# Shaping a nanobody against a NifU-related protein

The binder covers a largely helical surface of a bacterial protein from the group of nitrogen fixation protein NifU and its relatives. Hydrophobic and charged side chains lie side by side there. All structures and binding effects here are computed, and none is measured.

Target sequence: MIDDLRELYQEVILDHGKNPRNFRHPDDANREAKGENPMCGDRFMVYLTLKDGVVDDVAFQGRGCAISTASASMMTELVHGKTAEEAETLFHAFHELCTQDEPDIPEGVDDETMEKLMVMSGVRQFPVRVKCATLAWHAMNAALHGEATASSDQY

Starting nanobody: QVQLVESGGGSVQAGGSLRLSCAASGYNFRLLVMGWFRQAPGKEREGVAALIVLIKRAYYADSVKGRFTVSLDNAKNTVYLQMNSLKPEDTALYYCAAHPIGAALLLNSEPDYYWGQGTQVTVSA

Numbering is sequential along each chain, not by an antibody scheme. Each step mutates the parent, the best design so far.

## 1. R57N

True or false: with R57N, predicted binding falls below the parent's. False; it is about the same, and the parent stays.

In CDR2, Arg57 lies against target Asp111 and forms a salt bridge with Glu115. Shorter, neutral asparagine only grazes Glu115. The pose shifts, and new contacts, including binder Val33 against target Ile2, may offset the loss.

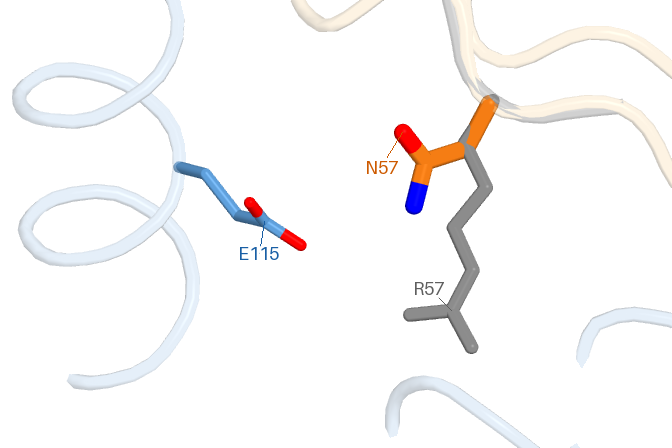
R57N near target Glu115, with the old binder laid onto the new pose; the old side chain is gray, the new one orange and target residues blue. Here and below, any dashes link polar atoms that lie close in one sampled model; a bond that most other predictions lack is treated as absent in the text.

## 2. L54K

Does the L54K variant hold the target more tightly? Seemingly not; its predicted grip loosens, and the mutation is dropped.

Leu54 in CDR2 rests on target Ile105 and Met118. The lysine variant cannot be placed reliably, but a charge plausibly suits these hydrophobic neighbors poorly.

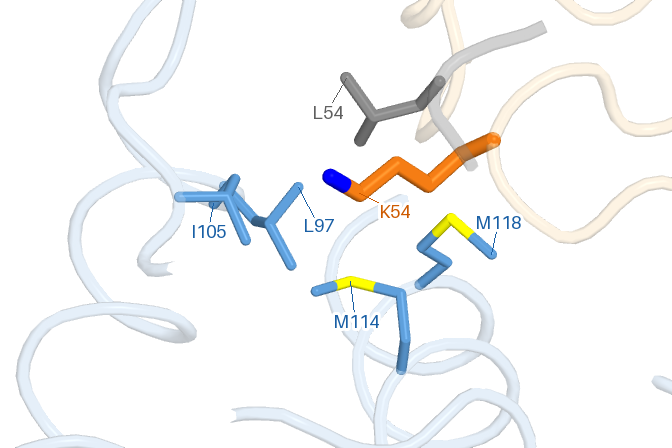
L54K with target Leu97, Ile105, Met114 and Met118.

## 3. A103F

Relative to the parent, is the A103F variant a tighter or a looser binder? Looser, by prediction, so alanine stays.

Ala103 in CDR3 only brushes target Gln10. A bulky ring may not fit here, although the variant's pose is too uncertain to confirm crowding.

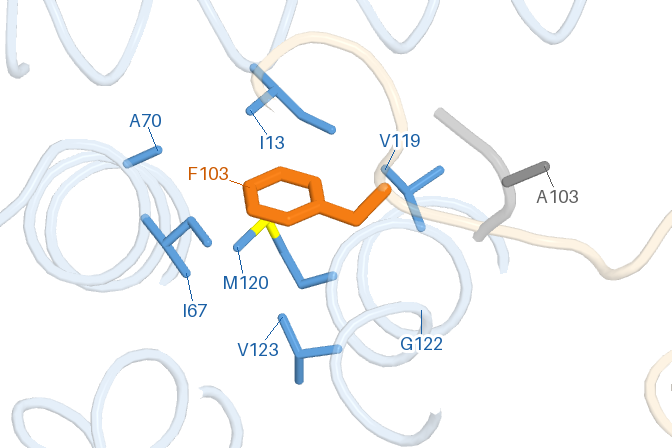
A103F laid onto the parent's pose, with target residues including Ile13, Ile67 and Val123.

## 4. I101G

True or false: with I101G, the binder is expected to bind less well. True, and the parent is kept.

Ile101 in CDR3 sits against target Met118. Glycine removes that hydrophobic side chain and may make the loop floppier. No trustworthy pose emerges to distinguish these explanations.

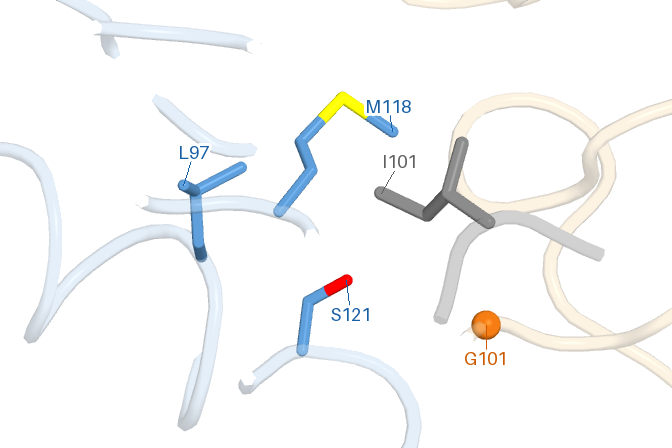
I101G with target Leu97, Met118 and Ser121.

## 5. R30G

Does the R30G variant hold on more tightly? Seemingly not; its computed grip stays similar, and the parent stands.

Arg30 in CDR1 makes a salt bridge with target Glu102 and a hydrogen bond to the Pro103 backbone. Glycine loses both and just skims Met118, while binder Ile101 gains target Tyr9 and Val119. The polar links appear dispensable, perhaps because water competes for them.

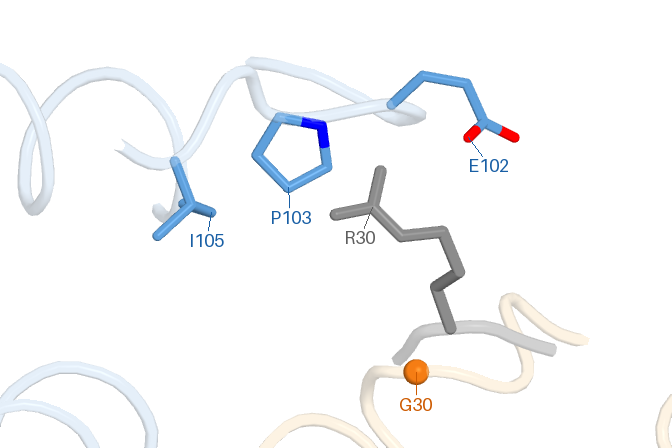
R30G with target Glu102, Pro103 and Ile105.

## 6. Y113L

Is the Y113L variant a tighter or a looser binder than the parent? Much tighter, by prediction, and it becomes the parent.

Tyr113 in CDR3 touches target Ile2 and hydrogen-bonds to Asp3 and Arg6. Leucine keeps only Ile2. Meanwhile, binder Val33 reaches that same residue, and binder Ile101 gains target Tyr9 and Val119. The smaller side chain may let the hydrophobic surfaces settle together, outweighing the lost hydrogen bonds.

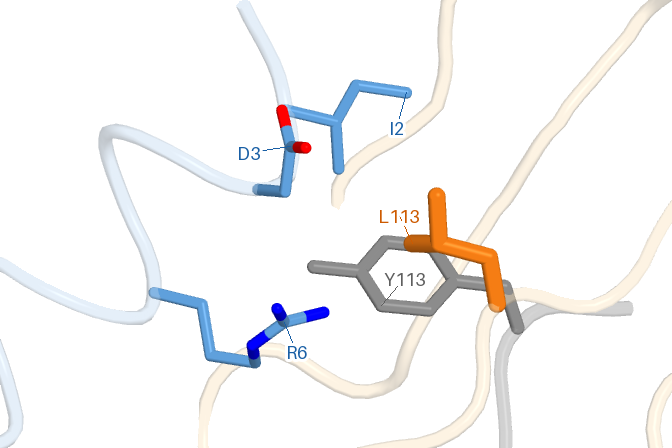
Y113L with target Ile2, Asp3 and Arg6.

## 7. I101L

True or false: with I101L, modelled binding is weaker than the parent's. True, so isoleucine stays.

Ile101 in CDR3 now spans target Tyr9, Met118 and Val119, whereas leucine retains only Met118. The two are isomers, which suggests that shape matters: isoleucine branches closer to the backbone. Regaining the salt bridge from binder Arg30 to target Glu102 does not rescue the variant.

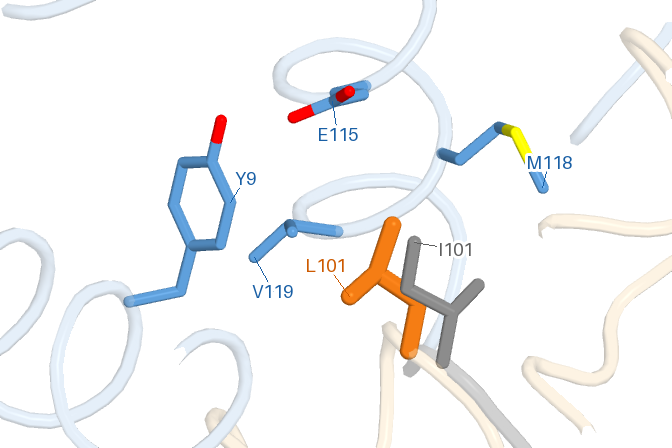
I101L with target Tyr9, Glu115, Met118 and Val119.

## 8. Y27H

Does the Y27H variant grip the target more firmly? Seemingly not; its predicted hold loosens, and it is set aside.

Tyr27 in CDR1 grazes target Gln125, and histidine grazes Arg124 instead. Such faint contacts explain little. The cost may be indirect, since binder Ile101 loses target Val119 and binder Pro111 loses its backbone hydrogen bond to target Arg6.

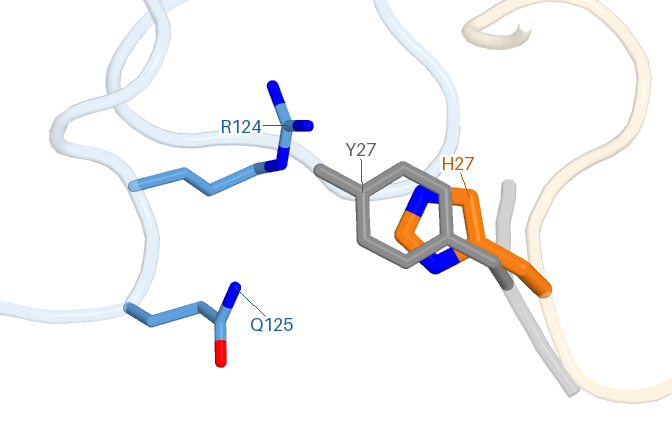
Y27H with target Arg124 and Gln125.

## 9. H99F and L107P

Relative to the parent, is the variant with H99F and L107P tighter or looser? Tighter, as modelled, and both CDR3 mutations are carried forward.

His99 touches target Ile2 and Arg6, and phenylalanine adds Leu5 and Tyr9, as suits a nonpolar ring. Leu107 lies on target Gln10, Ile13 and Leu14, while proline merely brushes Arg6 and Gln10 but may stiffen the loop. Neither mutation is tested alone, so the credit belongs to the pair.

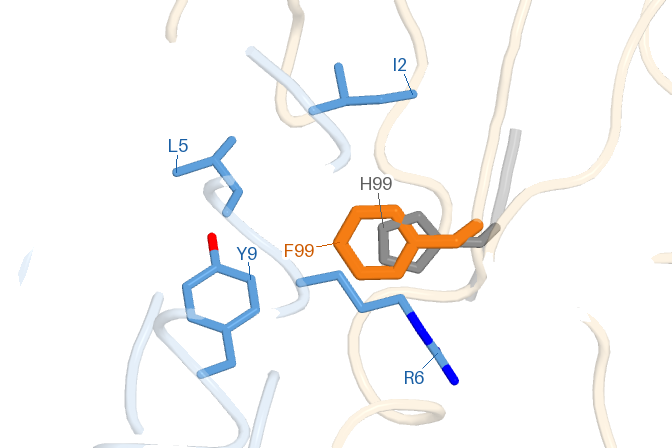
H99F with target Ile2, Leu5, Arg6 and Tyr9.

## 10. P107Y

True or false: with P107Y, expected binding drops below the parent's. False; it holds about level, and proline remains.

Tyrosine trades proline's faint contacts for packing against target Leu14. Such different side chains faring alike suggests that this CDR3 position is tolerant and that proline's rigidity is not essential.

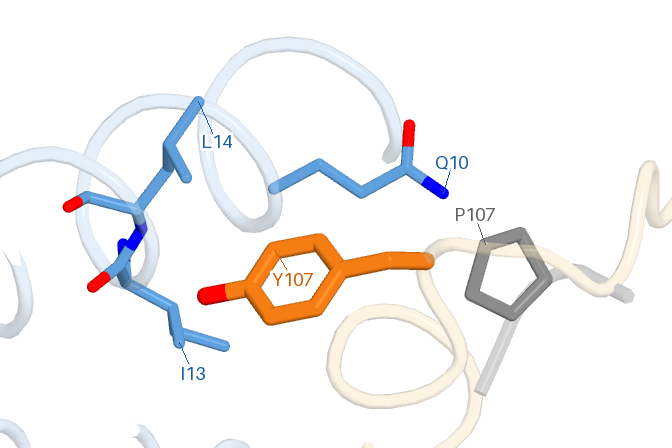
P107Y with target Gln10, Ile13 and Leu14, the old binder laid onto the new pose.

## 11. I101L on the current parent

Does I101L tighten the hold in this background? Seemingly not; the predicted grip is far looser, and isoleucine stays.

Both residues touch target Tyr9, Met118 and Val119, so the contacts do not explain the drop. Together with steps 4 and 7, it suggests that this CDR3 position depends on isoleucine's particular shape.

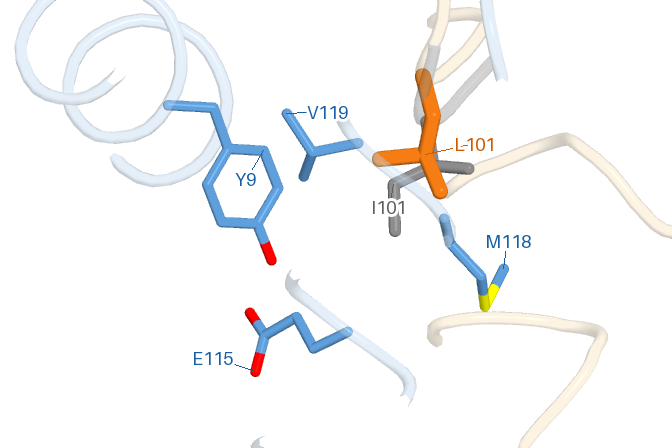
I101L with target Tyr9, Glu115, Met118 and Val119.

## 12. L31D and P111G

Is the variant with L31D and P111G tighter or looser than the parent? Looser, by prediction, and neither mutation is kept.

Leu31 in CDR1 leans on target Arg124; aspartate forms a salt bridge with it and touches Gln125. Pro111 in CDR3 skims target Arg6, to which glycine makes a backbone hydrogen bond. However, binder Ile52 and Leu54 lose target Glu115 and Ile105, respectively. Lost packing or added flexibility could outweigh the new bonds, but neither mutation can be blamed alone.

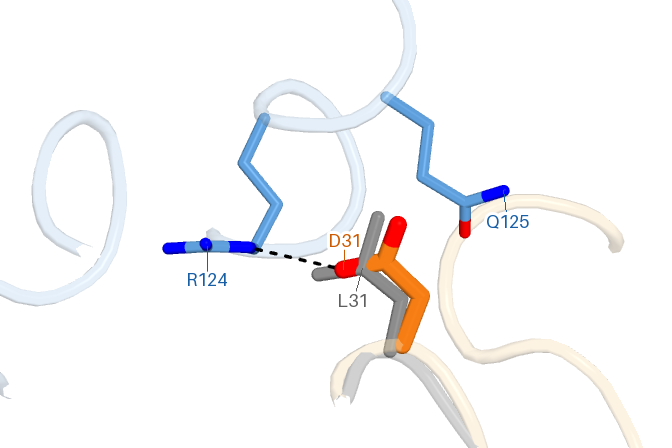
L31D with target Arg124 and Gln125, the old binder laid onto the new pose.

## 13. L106I

True or false: with L106I, computed binding is weaker than the parent's. False; it is roughly equal, and the parent is unchanged.

Leu106 in CDR3 rests against Phe126 in a target loop, and so does isoleucine. At this size, branching seems to matter little.

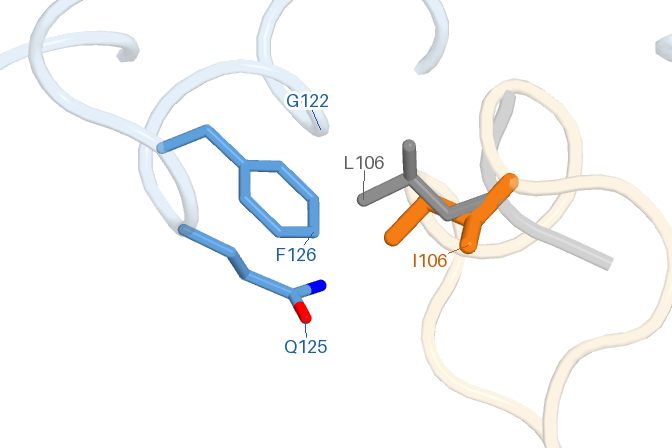
L106I with target Gly122, Gln125 and Phe126.

## 14. L106F

Does the L106F variant hold the target more tightly? Seemingly yes; predicted binding improves, and it becomes the parent.

Phenylalanine keeps leucine's contact with target Phe126 and extends to Ile67 and Val123. Next door in CDR3, Leu105 gains target Val119. The larger ring probably fills hydrophobic space that leucine and isoleucine leave open.

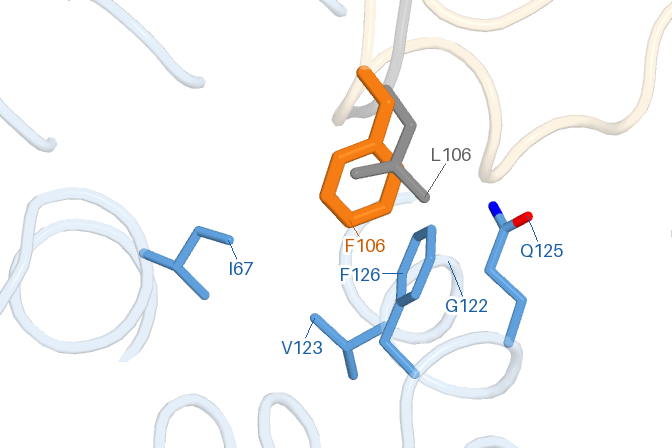
L106F with target Ile67, Gly122, Val123, Gln125 and Phe126.

## 15. I52T

Relative to the parent, is the I52T variant tighter or looser? Far looser, as modelled, so isoleucine stays.

Ile52 in CDR2 lies against target Glu115, whose side chain has a nonpolar stem. Smaller, polar threonine only grazes Glu115 and Tyr9. Binder Leu31 and Leu105 also lose target Arg124 and Val119, respectively, suggesting that isoleucine helps seat the wider interface.

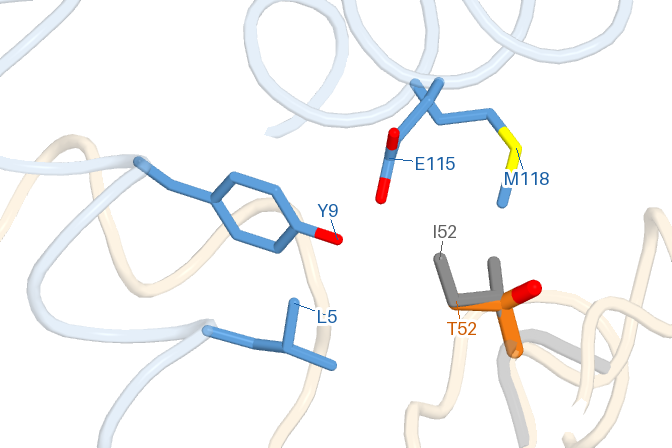
I52T with target Leu5, Tyr9, Glu115 and Met118.

## What this target wants

The best design comes from step 14 and carries H99F, L106F, L107P and Y113L. It is predicted to bind far better than the start, with a confidently modelled interface.

Final nanobody: QVQLVESGGGSVQAGGSLRLSCAASGYNFRLLVMGWFRQAPGKEREGVAALIVLIKRAYYADSVKGRFTVSLDNAKNTVYLQMNSLKPEDTALYYCAAFPIGAALFPNSEPDLYWGQGTQVTVSA

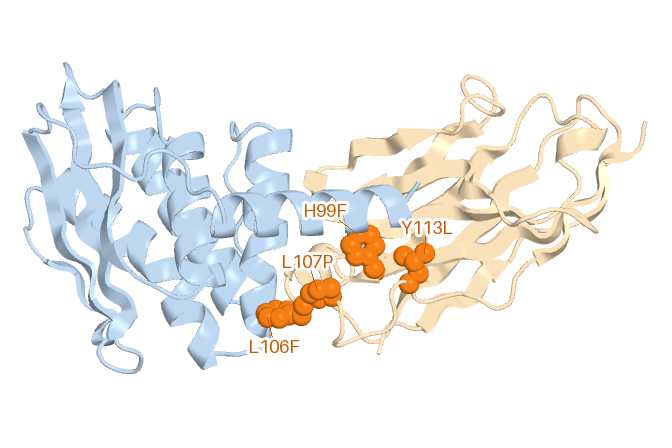
The final complex, with the target pale blue, the binder pale orange and side chains that differ from the start as orange spheres.

The predictions favor closely fitted hydrophobic side chains, chiefly in CDR3. Around target Ile2, they prefer leucine at binder position 113 and accommodate Phe99, which is introduced only alongside Pro107. Position 101 calls for isoleucine against target Tyr9, Met118 and Val119. Binder Leu105, never varied, covers target Ile13 and nearby helical residues, while position 106 does best with an aromatic ring against Ile67, Val123 and Phe126. In CDR2, the predictions favor keeping Ile52 and Leu54.

Binder Arg57 and Asp112 supply salt bridges in the final model, but the arginines at 30 and 57 each appear replaceable early on, and position 107 seems tolerant. The predictions discourage lysine at 54, threonine at 52, a bulky ring at 103, glycine or leucine at 101, histidine at 27, and L31D paired with P111G. Overall, they reward well-shaped packing more reliably than extra polar bonds.